Designing a minibinder against a Sporosarcina YpoC family protein

A phenylalanine flanked by arginine and isoleucine stands out on one helix of our target, a YpoC family protein from Sporosarcina. Our binder is a helical protein of 80 residues. Every structure and outcome here comes from computation, and none from a laboratory measurement.

Target sequence: MMSFHPSRENLESFQNDWIVLKGKLAIAFSEENQKKSDLMREAIGLYHSFISTFTRDVATSDDEGMDIRPLNAKERLRFIEEKMSGRFAFIQLDALFSEAMKKAASQLARIHR

Starting binder: SEELQIIIEPFQRALLLVMQEAEENGQESEEVEQAAENFARMQQALEDAMEEGDDEEELIELVEDLTEALIKLIRLARSQ

Predicted structure:
Amino acid sequence: MMSFHPSRENLESFQNDWIVLKGKLAIAFSEENQKKSDLMREAIGLYHSFISTFTRDVATSDDEGMDIRPLNAKERLRFIEEKMSGRFAFIQLDALFSEAMKKAASQLARIHR
Amino acid sequence: SEELQIIIEPFQRALLLVMQEAEENGQESEEVEQAAENFARMQQALEDAMEEGDDEEELIELVEDLTEALIKLIRLARSQ
């Protein structure tokens, strides 16, 4: 299958992955652990995978597609990438995930009512 | 939505500038972090209210809350 229509199972998988990674990040920033940047890079990768999975043109005839990207996401992500070791980058990335996951849940609920 | 973007985008742009200034000034205190998290909560509340079509009075109150959150961040970012 060349493409996959996202499902609640996919969303739950990303939510769980983020919960685990966010916990590691919180500890790393609290302890000023040198792994902060590596964990942030991993989290940014997870964010891109999540957006790519849930922001696609319609694979079916009855769907116009999904777009879960947060407002101003491009500029916010640039800030995150430039300040990867900073606590504000972590706070912003958490906000992007929360906003995108809310959009994904809402759009899936419309489809699967 | 175009309306949501017009209202919220200026706040988000200001937030990024304040956060950049705070980092450059070494203002990464827990108080600044809590203010940034509070701003994120107020922004989400406003977005939710706009998407659900809440009445104008509720939206105005949320914009005022977001403005106060931003002003607090600005003051904290520049306190030293």

That phenylalanine is the target's Phe88. Each mutation below is made in the binder, and each mutant is compared with the incumbent, the best design so far.

Mutant 1. In which direction do serine in place of Glu28, glutamine in place of Glu33 and arginine in place of Lys72 push binding? Prediction: nowhere much, so the incumbent stays. Loop position 28 still grazes the target's Arg87 and Phe88, and position 72 still has no steady partner. Gln33 rests against Arg87 and Ile91 but loses glutamate's salt bridge to Arg87. New contacts, from binder Gln20 to target Phe79 and binder Glu24 to target Lys83, may compensate.

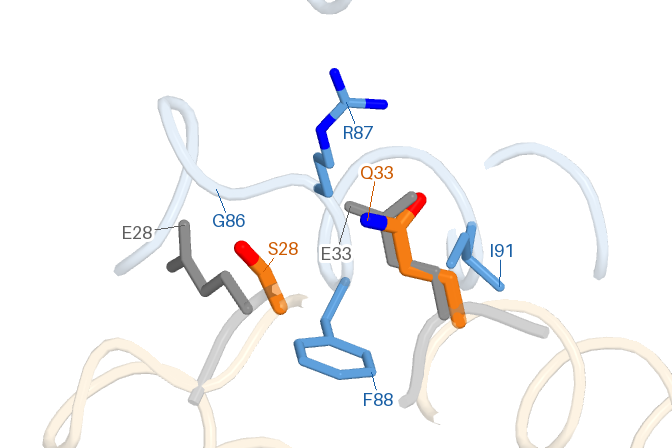
Glutamine in place of Glu33 and serine in place of Glu28 near target Arg87, Phe88 and Ile91, with old side chains gray, new ones orange and target residues blue. Each close-up shows one of several predicted models, with close polar atoms joined by dashes; a bond that most other predictions lack is treated as absent in the text.

Mutant 2. Where does tyrosine in place of Leu16 belong: stronger binder, weaker binder or no change? Prediction: weaker binder, and we drop it. Leu16, on the first helix, nestles among the target's Glu75, Arg76, Phe79 and Gln92. The mutant cannot be placed reliably, perhaps because that space is too tight for a ring.

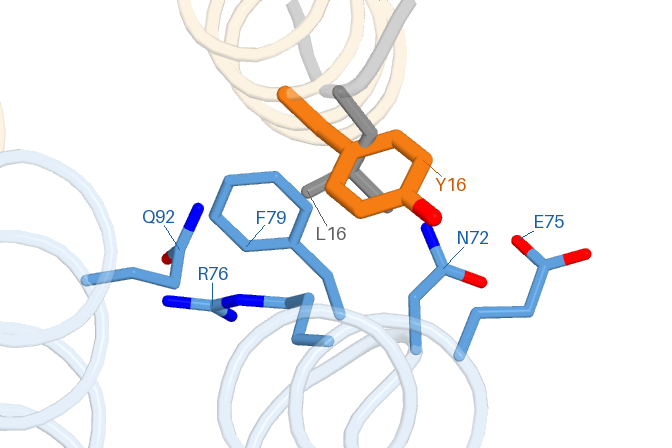
Tyrosine in place of Leu16, with target Glu75, Arg76, Phe79 and Gln92.

Mutant 3. Are methionine in place of Gln12, leucine in place of Met19 and leucine in place of Val32 harmful or helpful to the complex? Prediction: very helpful, and this becomes the incumbent. Met12 keeps the contact with target Arg76 and adds Asn72. Leu19 still meets Phe79 and Phe88, and Leu32, on the second helix, still meets Phe88. Binder Gln20 and Gln44 also reach target Phe79 and Glu99, respectively. A closer nonpolar fit is plausible, but no single mutation can take the credit.

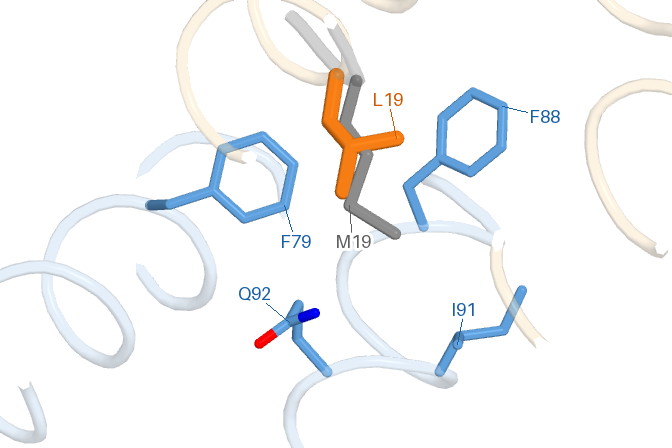
Leucine in place of Met19, with target Phe79, Phe88, Ile91 and Gln92.

Mutant 4. On this background, how would tyrosine in place of Leu16 change the interaction? Prediction: it would weaken it greatly. Leucine lies against the target's Glu75, Arg76 and Phe79, while tyrosine again leaves the binding arrangement uncertain. The new neighbours apparently make no room for it, and we keep leucine.

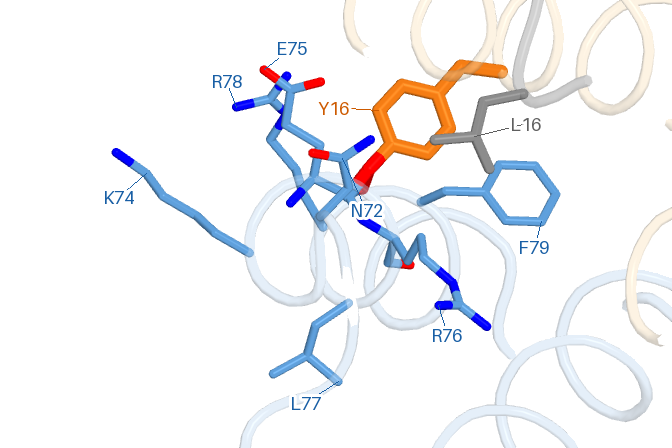
Tyrosine in place of Leu16, with target Asn72, Glu75, Arg76 and Phe79.

Mutant 5. May I ask whether tyrosine in place of Leu16, leucine in place of Glu23 and phenylalanine in place of Leu32 are bad news for binding? Prediction: yes, very bad news, and the incumbent stands. Glu23 had touched the target's Lys83 and Phe88 and hydrogen-bonded to the Phe88 backbone, which a leucine side chain cannot do. Leu32 had also touched Phe88. No trustworthy complex emerges, but Tyr16 does that alone, so we learn little about its companions.

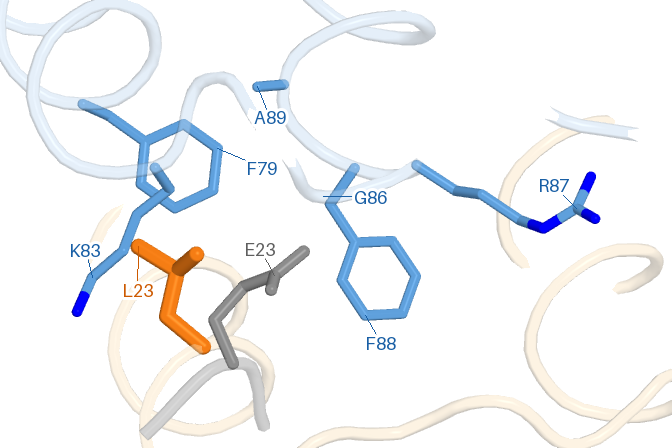
Leucine in place of Glu23, overlaid on the incumbent's pose, with target Phe79, Lys83 and Phe88.

Mutant 6. Is there any binding penalty from leucine in place of Glu28, aspartate in place of Glu37 and glycine in place of Gln44? Prediction: yes, a heavy one, so we discard them. Glu28 had been near the target's like-charged Glu32, while Glu37 leaned on target Ile91 and Gln44 on target Glu99. The mutant's position on the target is unresolved. Aspartate has less reach, glycine has no side chain, and both can destabilize a helix, but we cannot single out a cause.

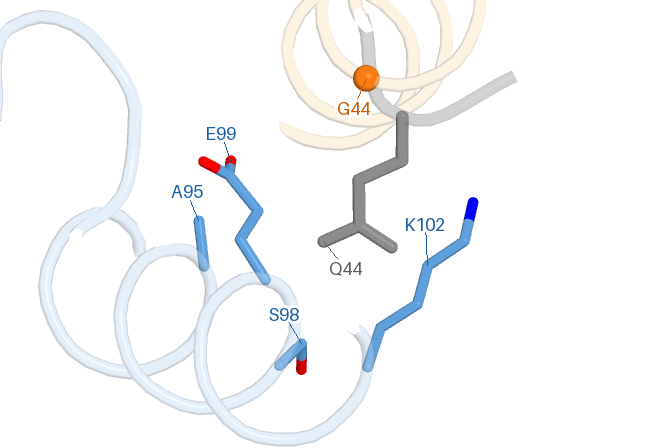
Glycine in place of Gln44, with target Ala95, Glu99 and Lys102.

Mutant 7. Which way does binding move with arginine in place of Leu4, leucine in place of Glu23 and arginine in place of Glu28? Prediction: sharply downward, and the incumbent holds. No dependable placement is found. Arginine puts a charge where Leu4 met the target's nonpolar Leu71, and Leu23 again forfeits the hydrogen bond to Phe88. Either could matter, as could Arg28, even though it removes a like charge near target Glu32.

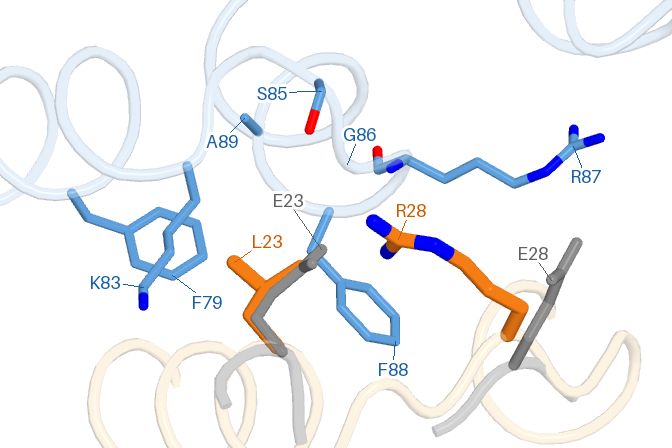
Leucine in place of Glu23 and arginine in place of Glu28, overlaid on the incumbent's pose, with target Lys83, Arg87 and Phe88.

Mutant 8. Stronger, weaker or unchanged: how would you sort arginine in place of Leu16? Prediction: a much weaker binder, which we reject. Arginine might pair with the target's Glu75, but it would also approach Arg76, and no convincing complex forms. Taken with tyrosine, this suggests that the space beside Phe79 prefers a compact, nonpolar side chain.

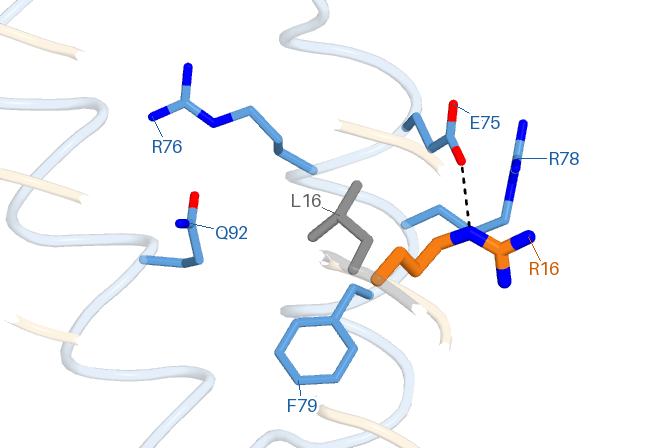
Arginine in place of Leu16, with target Glu75, Arg76 and Phe79.

Mutant 9. Does arginine in place of Glu47 harm or help the complex? Prediction: it harms it badly, so glutamate stays. On the second helix, Glu47 sits near the target's like-charged Glu99 but forms a salt bridge with Lys103. With the charge reversed, the binder has no well-defined placement. Pairing with the lysine probably matters more than escaping the acid.

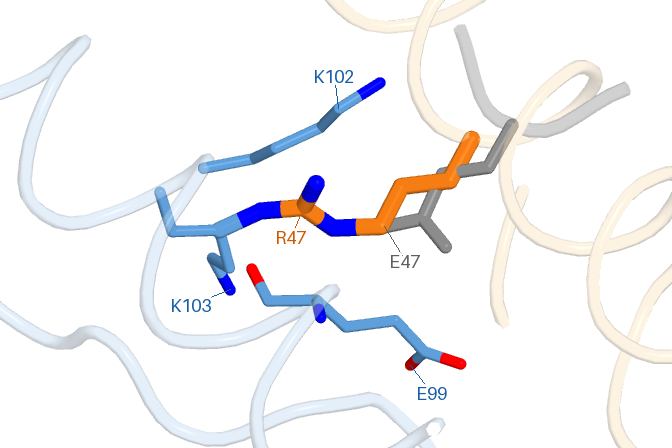
Arginine in place of Glu47, with target Glu99, Lys102 and Lys103.

Mutant 10. What would isoleucine in place of Glu37 do to the interaction? Prediction: it would strengthen it, giving us a new incumbent. Both side chains touch the target's Ile91, so the partner is the same and the chemistry differs. A hydrocarbon side chain likely suits that greasy neighbour better than an acid does.

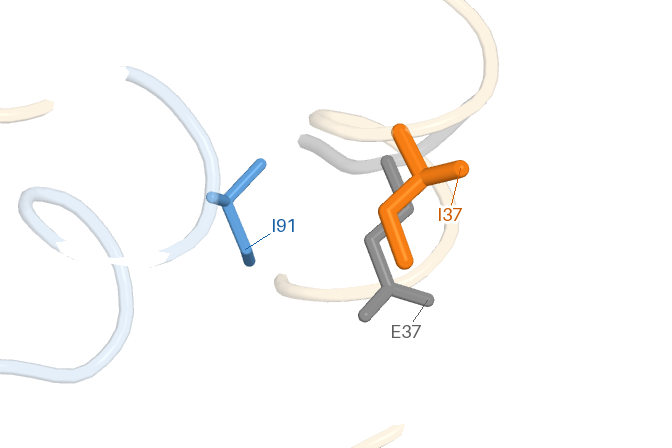
Isoleucine in place of Glu37, with target Ile91.

Mutant 11. If you will allow the question, is phenylalanine in place of Leu32 bad news for binding? Prediction: yes, seriously so, and we retain leucine. The ring still touches the target's Phe88, but binder Gln20 loses Phe79, Ala36 loses Phe88, and Glu23 loses its hydrogen bond to the Phe88 backbone. The extra bulk may nudge the surrounding surfaces apart.

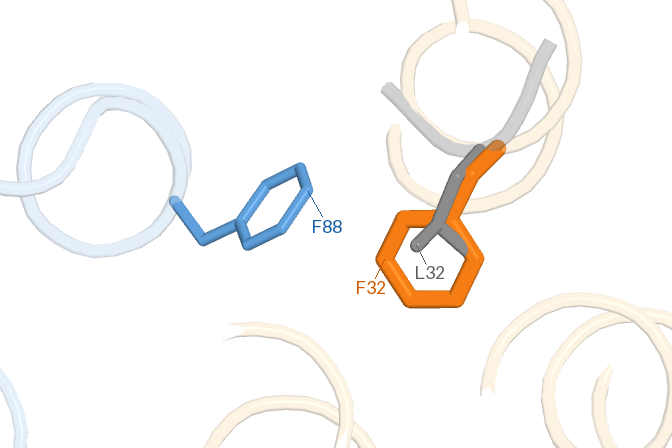
Phenylalanine in place of Leu32, with target Phe88.

Mutant 12. Do we pay a binding penalty for lysine in place of Arg13? Prediction: essentially none, and no bonus either, so arginine stays. Its salt bridge from the first helix to target Glu75 disappears, and lysine finds no steady partner. Binder Glu23 gains target Phe79, and Ala36 gains Ile91. The bridge appears dispensable.

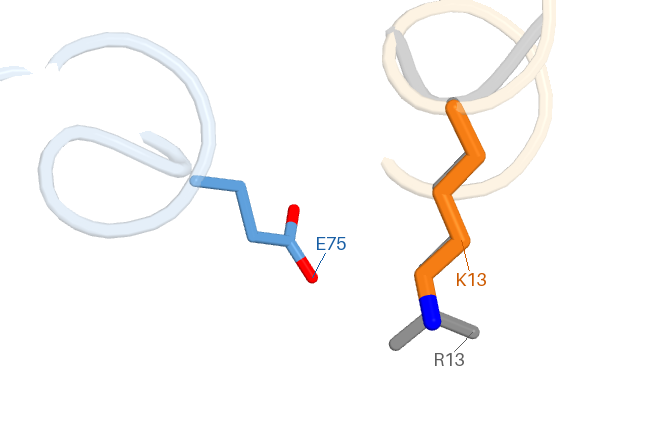
Lysine in place of Arg13, with target Glu75.

Mutant 13. In which direction does aspartate in place of Glu28 push binding? Prediction: it stays about put, as does the incumbent. Neither acid holds a lasting contact from this loop, so shortening it probably matters little. Binder Ala36 gains target Ile91 without evident benefit.

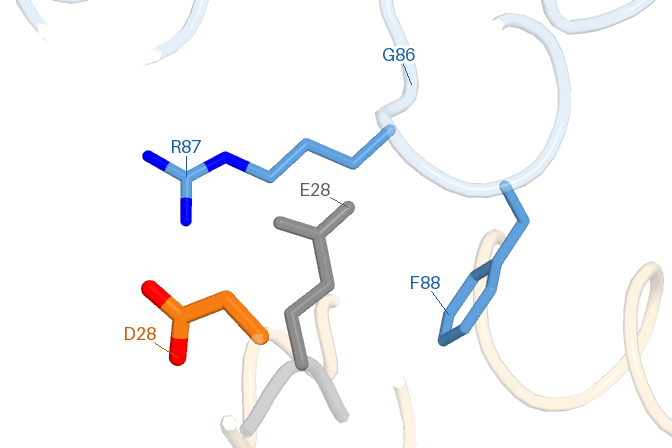
Aspartate in place of Glu28, with target Gly86, Arg87 and Phe88.

Mutant 14. Which bin takes leucine in place of Ala40: stronger, weaker or no change? Prediction: stronger binder, and it becomes the incumbent. From the second helix, alanine only brushes the target's Ala95, whereas leucine settles against it, probably filling spare room. Around target Phe88, binder Glu28 gains contact while Ala36 and Glu23 lose it, hydrogen bond included. Those losses alone therefore seem insufficient to explain mutant 11.

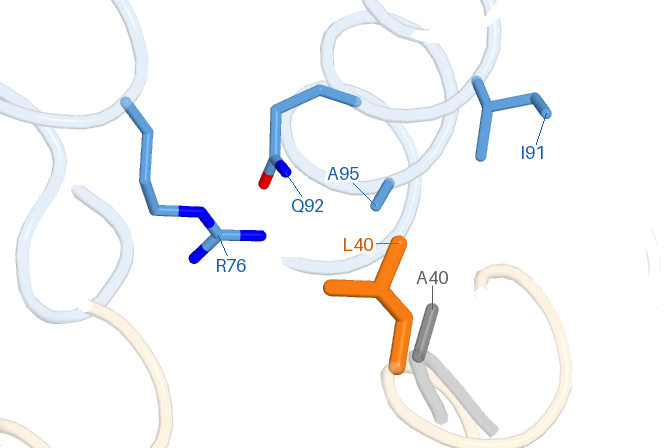
Leucine in place of Ala40, with target Ile91, Gln92 and Ala95.

Mutant 15. Is alanine in place of Glu28 harmful or helpful? Prediction: roughly neutral, and we do not adopt it. Alanine touches the target's Phe88 just as glutamate does, and binder Glu23 regains that ring. The charge at position 28 seems unnecessary.

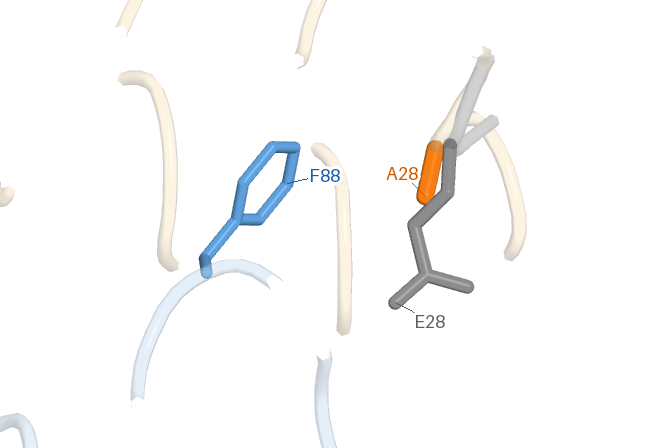
Alanine in place of Glu28, with target Phe88.

Mutant 16. How would glutamine in place of Glu28 change the interaction? Prediction: it likely wouldn't, so the incumbent remains. Glutamine lets go of the target's Phe88 at little apparent cost, suggesting that this loop contact is incidental.

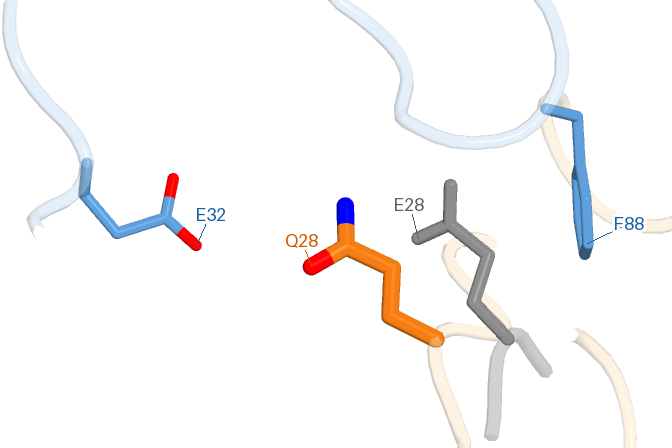
Glutamine in place of Glu28, with target Glu32 and Phe88.

The best design is mutant 14, carrying Met12, Leu19, Leu32, Ile37 and Leu40. Its modelled interface is confident, and it is predicted to bind far better than the starting design.

Final binder: SEELQIIIEPFMRALLLVLQEAEENGQESEELEQAAINFLRMQQALEDAMEEGDDEEELIELVEDLTEALIKLIRLARSQ

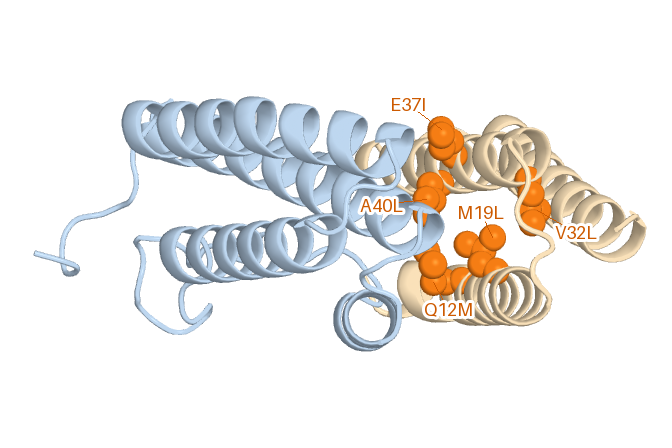
The final complex, with the target pale blue, the binder pale orange and side chains that differ from the start as orange spheres.

So what does this target want? The predictions favor a core of medium-sized nonpolar side chains. On the binder's first helix, Leu16 lies against target Glu75, Arg76 and Phe79, while Leu4 and Ile8 cover Leu71. Met12 by target Asn72 and Arg76, Leu19 between Phe79 and Phe88, and Leu32 against Phe88 are supported as a group. On the second helix, Ile37 against target Ile91 and Leu40 against Ala95 each improve predicted binding.

Around that core, binder acids meet target bases: Glu24 with Lys83, Glu33 with Arg87, Asp48 with Lys102, and Glu47 and Glu51 with Lys103. Only Glu47 is tested alone, and the predictions favor keeping it acidic. They tolerate lysine at binder position 13 and aspartate, alanine or glutamine at 28. They disfavor tyrosine or arginine at 16, phenylalanine at 32 and arginine at 47.